Scientist: The target is a response regulatory domain-containing protein from Cytophagales, possibly a single domain of it.

Target sequence: MPKKLRSVVLIDDNETTIFLNNRLLTRLEVADNVLTFSRAEQAFDALWGTETAGAPAHGAPDLVFVDLKMPGMDGFEFLQRFNELPEPVRQQTVLTVLTTSMHAADTARVAQYPNIEYLSKPLTEEKMEKLLKKRF

Starting nanobody, numbered sequentially along the chain: QVQLQESGGGLVQPGGSLRLSCAASGSVSSINYMGWYRQVPGKERELVATISSNGRTGFADSARGRFTISRGNAKNTVYLQMNNLKPEDTAVYYCWSLRGYSPESQTWGQGTQVTVSS

Backbone model:
């Protein structure tokens, strides 16, 4: 790995997925901090909410993994809200959809947003290595 | 309210250098980002460089490797050091700041002209 990230965020309502991905990221020593959220709206508010004037405790995340299908705010809505942030804010974060969905309609919806990565579950060392080399 | 004042623009030959300065005043305690955009007439403003309150920098591809951005001791001033300037860098350079993360909280300076010409 060329450079250790400051923070990676995992957003998925499945606790087993969060556990396995957190363990993988820790084993690979990808980041100083791994933050996890089971709800996309809570993640968005913690990272970029209006009540977090100033930087969050760990600063802007370097890398975010978000699932598409979640209760409440889903991954598509998360993408839309992220895209509404000013470009300098978006530039600090690589946003990656990590999902079981390989439906053409879902990939097409994600593709309408610039610079979003799309990965199928499960997250693996190979997928992680390729992602880091491509974007970091 | 935040007010931004730029300085340091001017005329320079290709390959030359300039240093732009921007001072923020007013409600500065909640500024998350400061930086620079530029605009060529007839085109949209484009990002050049940013620096966050905790020192993280960002650059457009056209600036990476040639420009650096830094903060002054008081954290309310930012500097853009532009090296190896090219004619395509000719533009009005605007200081920019962001309070919070919302587009509505952006503030712009009045701009300073940079002209790169022999």
């Amino acid at each position: 790995m060329p450079k250790k990230l400051r923070s990676v965020v995992l957003i998925d309502d499945n606790e087993t997925t969060i556990f396995l991905n957190n363990r993988l990221l820790t084993r690979l020593e990808v980041a100083d901090n791994v933050l996890t959220f089971s709800r996309a709206e809570q993640a968005f508010d913690a990272l970029w909410g209006t009540e977090t004037a100033g930087a969050p405790a760990h600063g802007a995340p370097d890398l975010v993994f978000v699932d598409l299908k979640m209760p409440g705010m889903d991954g598509f809505e998360f993408l839309q809200r992220f895209n509404e942030l000013p470009e300098p804010v978006r530039q600090q974060t690589v946003l990656t959809v990590l999902t079981t969905s390989m439906h053409a309609a879902d990939t097409a919806r994600v593709a309408q947003y610039p610079n979003i990565e799309y990965l199928s579950k499960p997250l693996t060392e190979e997928k992680m290595e390729k992602l880091l080399k491509k974007r970091f | 309210q935040v007010q931004l004042q730029e300085s340091g623009g001017g005329l320079v030959q290709p390959g030359g250098s300039l240093r732009l300065s921007c001072a923020a005043s007013g409600s500065v305690s909640s500024i998350n980002y400061m930086g620079w955009y530029r605009q060529v007439p007839g085109k949209e403003r484009e990002l050049v460089a940013t620096i966050s309150s905790n020192g993280r920098t960002g650059f457009a591809d056209s600036a990476r490797g040639r420009f650096t951005i830094s903060r002054g001791n008081a954290k309310n001033t930012v500097y853009l050091q532009m090296n190896n300037l090219k004619p395509e860098d000719t533009a009005v350079y605007y200081c920019w700041s962001l309070r919070g993360y919302s587009p509505e909280s952006q503030t712009w300076g009045q701009g300073t002209q940079v002209t790169v010409s022999s």

Colleague: Every structure and binding outcome here is a computed prediction, not a measurement.

Scientist: The first candidate is L98->Y + Y101->R, in CDR3. The binder's L98 rests on target P86, and its Y101 on target W48 and V89. Would you expect this to help engagement?

Colleague: No, it is predicted to hinder it severely, and no reliable pose emerges. Charged arginine may suit that nonpolar patch poorly, though the bulkier residue at 98 could also be responsible.

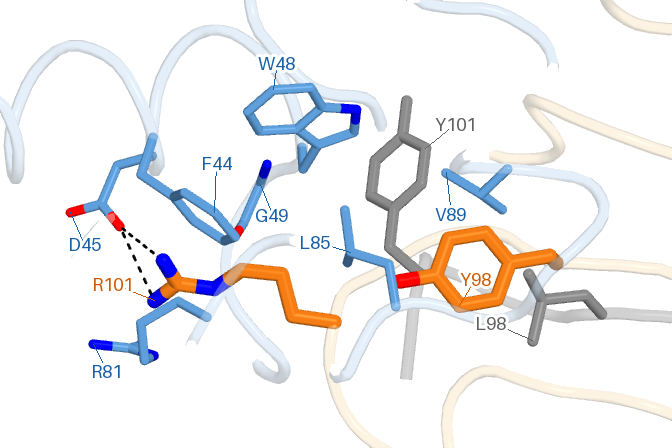
Y101->R and L98->Y near target W48, L85 and V89, with old side chains gray, new ones orange and target residues blue. In every panel, a dashed line is a polar contact in that particular model; the text goes by what most predictions agree on, which may be fewer bonds.

Scientist: Next is S53->W + W96->Y. S53 in CDR2 grazes target A55, while W96 in CDR3 lies against target P88. How should this rank against the running best?

Colleague: Below it, in the prediction. W53 reaches target P56, A57 and G59, and Y96 still meets P88. But the binder's T50 leaves P88 and its R56 loses a hydrogen bond to target Q92, so the added bulk may unsettle existing contacts.

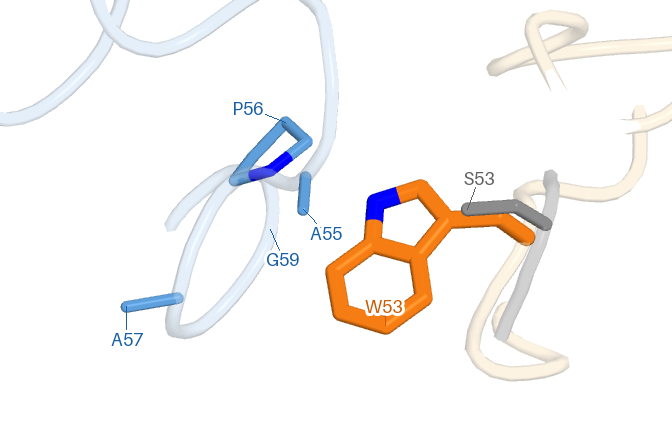
S53->W beside target A55, P56, A57 and G59.

Scientist: Consider R56->E + Y101->K. Besides Y101's packing, this involves R56 in CDR2, which hydrogen-bonds to target A60 and Q92 and forms a salt bridge with D62, close to the like-charged R6. Is it an improvement?

Colleague: No, it's a big predicted step backward, with no dependable pose. Glutamate might repel target D62, and lysine offers W48 no ring to lean on.

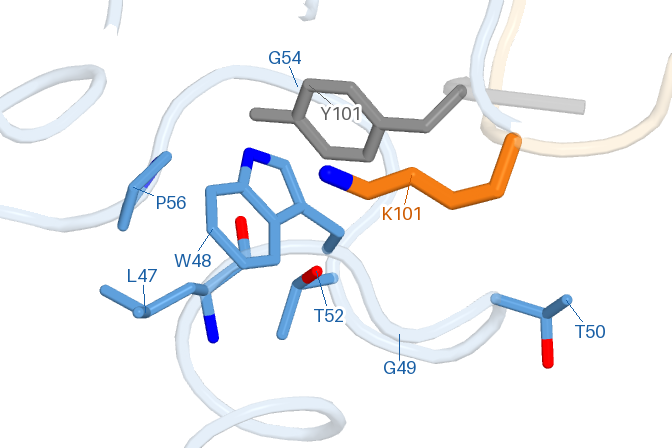
Y101->K, laid onto the earlier design's pose, near target L47, W48 and P56.

Scientist: Predict the consequence of F59->L + Y101->Q. The backbone of F59 in CDR2 hydrogen-bonds to target Q91, and Y101 covers target W48 and V89.

Colleague: Probably much weaker engagement, as the complex cannot be placed with confidence. Glutamine is neutral, so unwanted charge may not be the whole story at 101, although F59->L clouds the comparison.

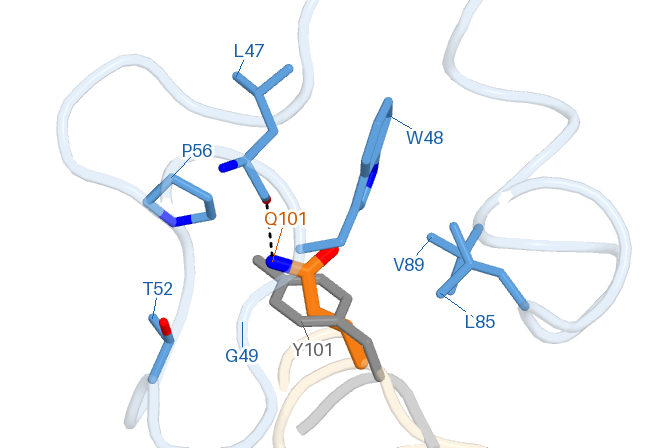
Y101->Q near target W48, L85 and V89.

Scientist: Would N32->Y + Y101->E help? N32 in CDR1 touches target G54 and hydrogen-bonds to its backbone, and Y101 sits as before.

Colleague: No, it should hinder engagement badly, and again no trustworthy pose appears. Tyrosine may be unable to make asparagine's short-range bond, while glutamate would put a charge against a hydrophobic surface.

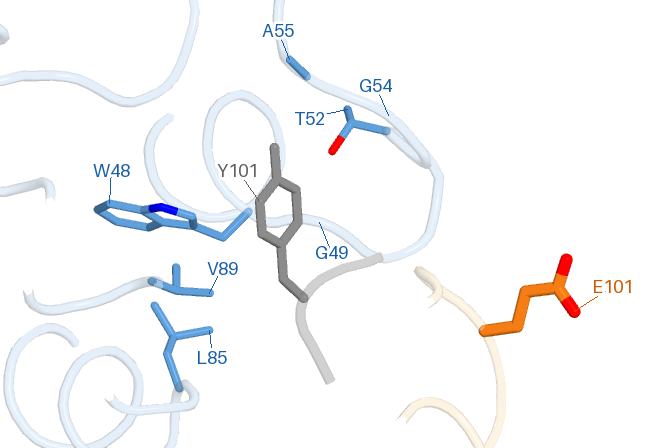
Y101->E, laid onto the earlier design's pose, near target W48, G54 and V89.

Scientist: Where would Y101->F + P103->K rank? Y101 lies on target W48 and V89, and its CDR3 neighbor P103 on target P86.

Colleague: About level with the running best in the prediction, so the starting design stays. F101 and K103 keep those same partners. That suggests the ring at 101 matters more than its hydroxyl, and that 103 has some latitude.

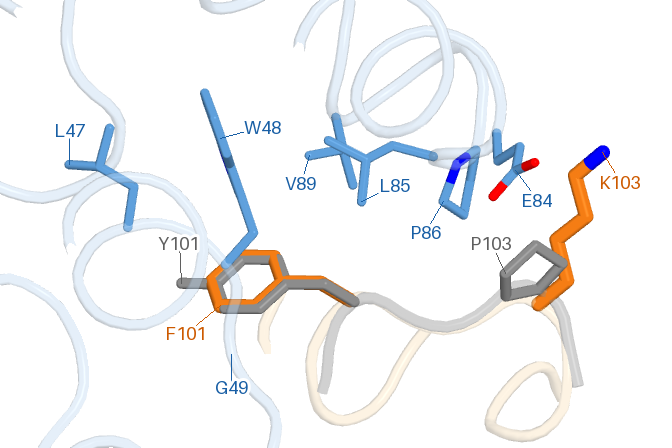
Y101->F and P103->K near target W48, P86 and V89.

Scientist: Now R56->W + T57->R, in CDR2. R56 has its polar network with target A60, D62 and Q92, next to R6, while T57 only brushes Q92. Is this an improvement?

Colleague: Yes, a predicted improvement, and it becomes the running best. W56 lies against target Q91 and Q92, while R57 makes no lasting contact. The binder's Y33 gains a hydrogen bond to Q92, though its Y37 leaves target P88. A broad ring and relief from repulsion by R6 plausibly outweigh the lost salt bridge, but the two mutations aren't separated.

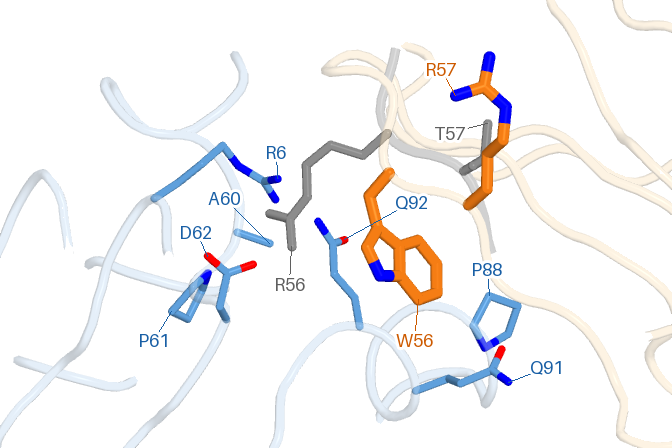
R56->W and T57->R near target R6, D62, Q91 and Q92.

Scientist: On that new base, predict the consequence of Y33->F + F59->L. Y33 in CDR1 contacts target P88, V89 and Q92, with that hydrogen bond, and F59's backbone bonds to target Q91.

Colleague: Probably far weaker engagement. F33 keeps the packing but has no hydroxyl for Q92, and L59 loses steady contact. Either loss could matter. Even a backbone bond may depend on the side chain that holds it in position.

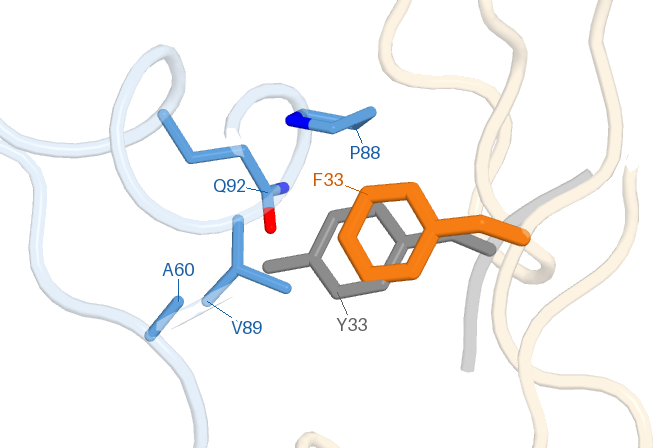
Y33->F beside target P88, V89 and Q92.

Scientist: Would Y33->F + W96->I help? Both existing rings lie against target P88, with Y33 also reaching V89 and Q92.

Colleague: No, it should hinder engagement greatly, with no convincing pose. Aromatic faces pack well against proline, so removing one, along with the hydroxyl at 33, may undermine the hold around P88.

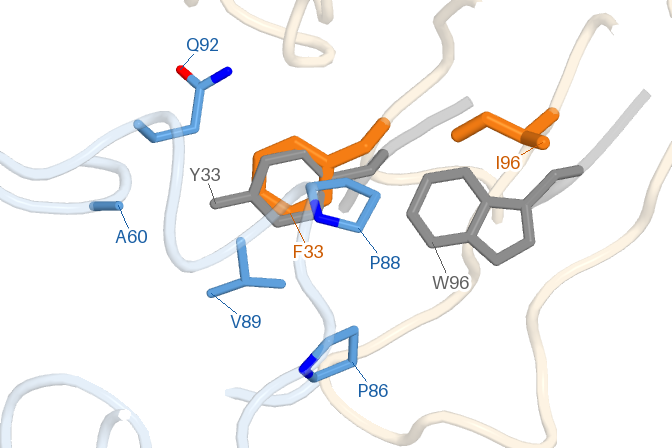
Y33->F and W96->I around target P88, V89 and Q92.

Scientist: How should G58->L + Y101->H rank? G58 in CDR2 skims target Q91, and Y101 now contacts target P56 as well as W48 and V89.

Colleague: Far below the running best, as modelled. H101 keeps those partners and L58 adds packing on target P88 and Q91. However, the binder's F59 loses its bond to Q91, and its framework L47 leaves target E87. Leucine may crowd that edge, or histidine may be too polar.

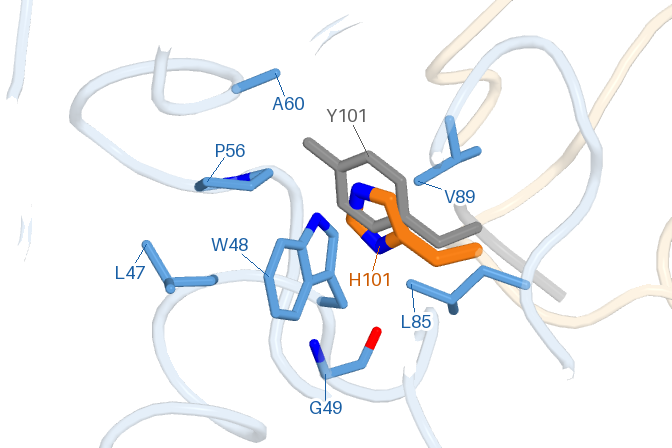
Y101->H near target W48, P56 and V89.

Scientist: Is Y33->V + W56->L an improvement? Both existing residues meet target Q92, with Y33 also on P88 and V89, and W56 on Q91.

Colleague: No, it's a large predicted step backward, leaving no credible pose. Both replacements are hydrophobic, but they probably lack the reach and flat faces needed around Q92, and valine cannot supply the hydrogen bond.

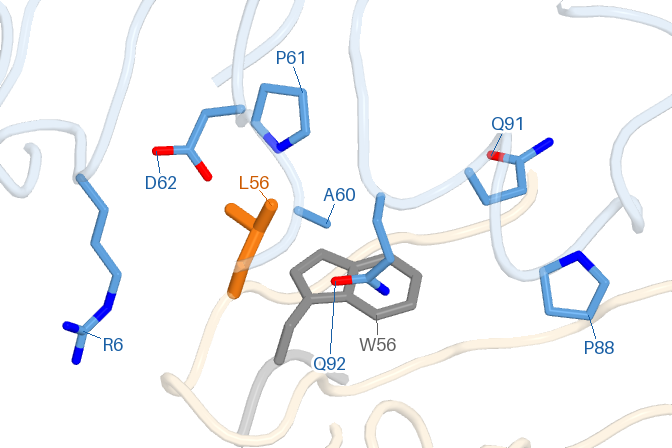
W56->L near target R6, Q91 and Q92.

Scientist: Predict the consequence of W56->S + Y101->F. W56 covers target Q91 and Q92, and Y101 covers W48, P56 and V89.

Colleague: Probably much weaker engagement. F101 keeps its contacts, but S56 only just reaches target R6 and Q92, and the binder's Y33 loses its hydrogen bond. Since F101 appeared tolerated earlier, suspicion falls on serine. Tryptophan may help hold Q92 in place for Y33.

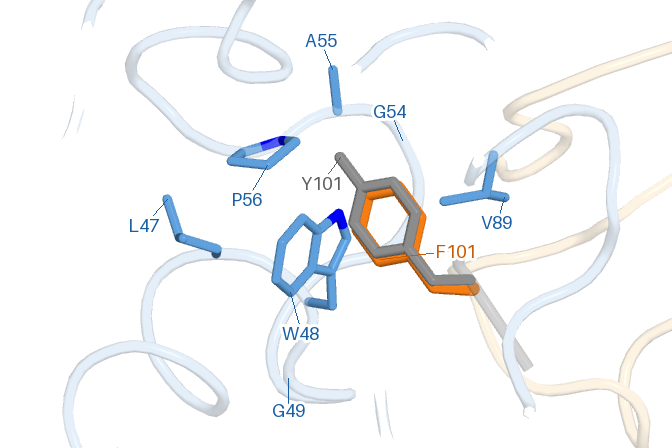
Y101->F near target W48, P56 and V89.

Scientist: Would you expect W56->Y + L98->D to help? W56 rests on target Q91 and Q92, and L98 on target P86.

Colleague: No, it should hinder engagement sharply, and the pose is unresolved. Aspartate is probably a poor partner for nonpolar proline, so this doesn't settle whether tyrosine alone could serve at 56.

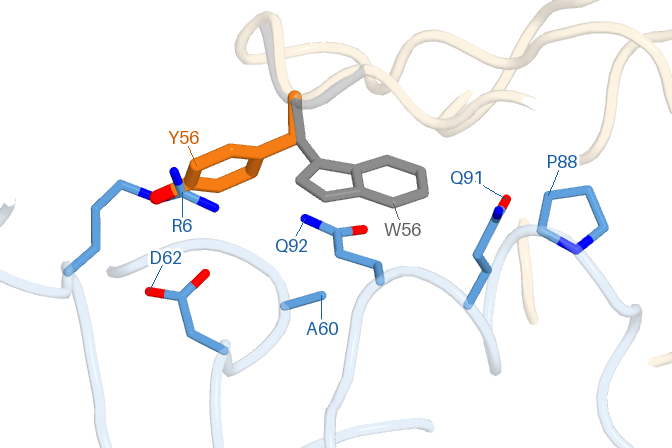
W56->Y, laid onto the earlier design's pose, near target R6, Q91 and Q92.

Scientist: How does S30->G + N54->D rank? S30 in CDR1 has no stable contact, and N54 in CDR2 lightly touches target R6, H58, G59 and Q92.

Colleague: Above the running best in the prediction, so both mutations carry forward. D54 forms a salt bridge with target R6, while G30 makes no steady contact. Adding a complementary charge with almost no change in size is the likely explanation, though glycine could contribute through loop shape.

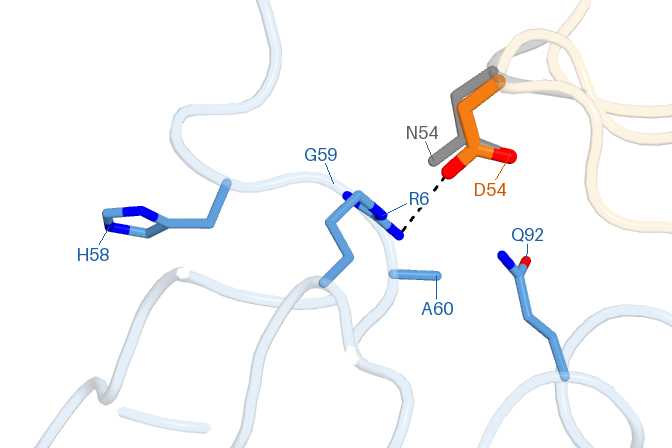
N54->D near target R6, H58, G59 and Q92.

Scientist: From there, is Y33->H + S102->F an improvement? Y33 still packs against target P88, V89 and Q92 and bonds to Q92, while S102 in CDR3 grazes target P86.

Colleague: No, it's computed to be a major step backward. H33 keeps P88 and the hydrogen bond but loses the packing on V89 and Q92. F102 reaches target W48, T50 and L85, and the binder's D54 gains a bond to Q92. Those additions evidently don't compensate. Position 33 may need tyrosine's full ring, or F102 may strain its loop.

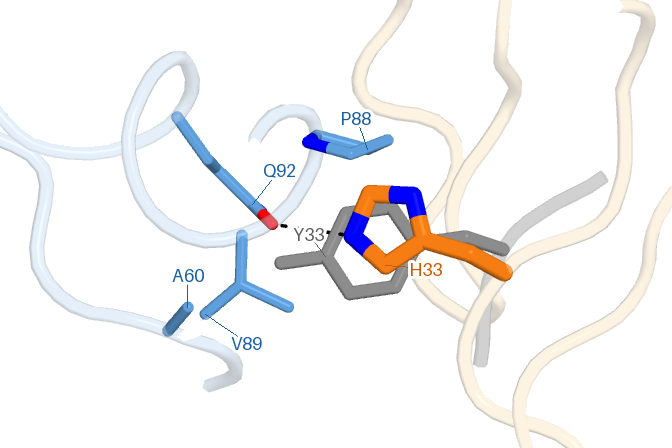
Y33->H beside target P88, V89 and Q92.

Scientist: Predict the consequence of W56->R + Q106->E. W56 sits on target Q91 and Q92, and Q106 in CDR3 has no persistent contact.

Colleague: Probably weaker engagement. R56 recovers the salt bridge to target D62 and the bond to A60's backbone, but is again near the positive R6. The binder's Y33 comes off target P88, and E106 hardly reaches P86. This supports tryptophan at 56, though glutamate's part isn't isolated.

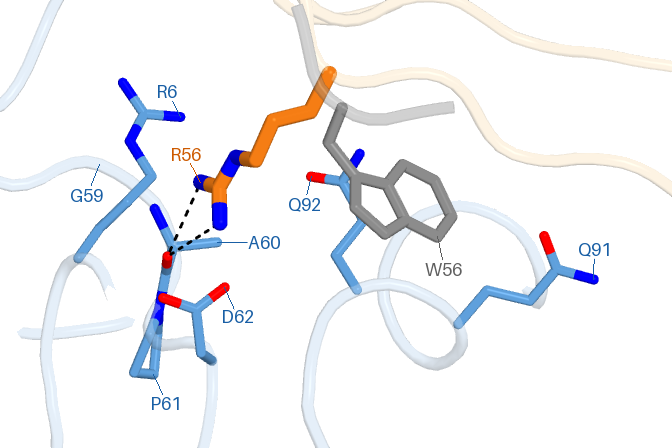
W56->R near target R6, A60, D62 and Q92.

Scientist: Would W96->I + S102->Q help? W96 lies against target P88, and S102 brushes target P86.

Colleague: No, it should hinder engagement heavily. I96 still meets P88 and Q102 still only brushes P86, but the pose shifts. The binder's Y37 gains a hydrogen bond to target E87, and its L47 and T50 engage Q91. Meanwhile W56 leaves Q91 and Q92, and Y33 loses its hydrogen bond. The large ring at 96 may set the binder's angle of approach.

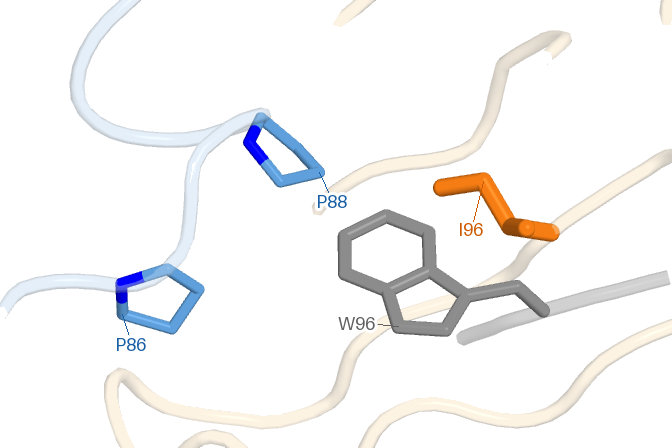
W96->I beside target P86 and P88.

Scientist: Which design comes out best overall?

Colleague: The one carrying S30->G + N54->D + R56->W + T57->R. It is predicted to bind far better than the start, with a confidently modelled interface.

Final sequence: QVQLQESGGGLVQPGGSLRLSCAASGSVSGINYMGWYRQVPGKERELVATISSDGWRGFADSARGRFTISRGNAKNTVYLQMNNLKPEDTAVYYCWSLRGYSPESQTWGQGTQVTVSS

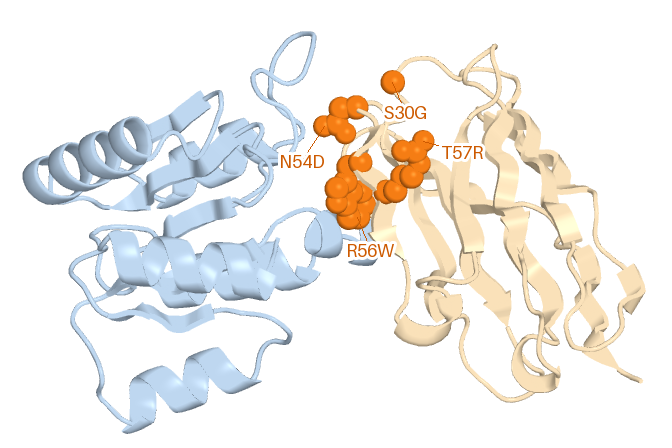
The whole final complex, with the target pale blue, the binder pale orange and side chains that differ from the start as orange spheres.

Scientist: So what does this target want from a binder?

Colleague: The predictions favor broad rings around the target's stretch from P86 to Q92. They favor tyrosine at binder position 33, for both packing and its bond to Q92, and tryptophan at 56, across Q91 and Q92. Target P88 is held by the binder's W96, L47 and T50, and target P86 by L98 and P103, where lysine also seems acceptable. Position 101 appears to need tyrosine or phenylalanine against target W48 and V89. At the edges, they favor aspartate at 54 opposite target R6, and keeping F59 with its backbone bond to Q91.

They disfavor charged or polar replacements at 101, smaller side chains at 33, 56 and 96, and added bulk that gains new contacts at the expense of established ones. Because the mutations came in pairs, these preferences for individual positions remain inferences.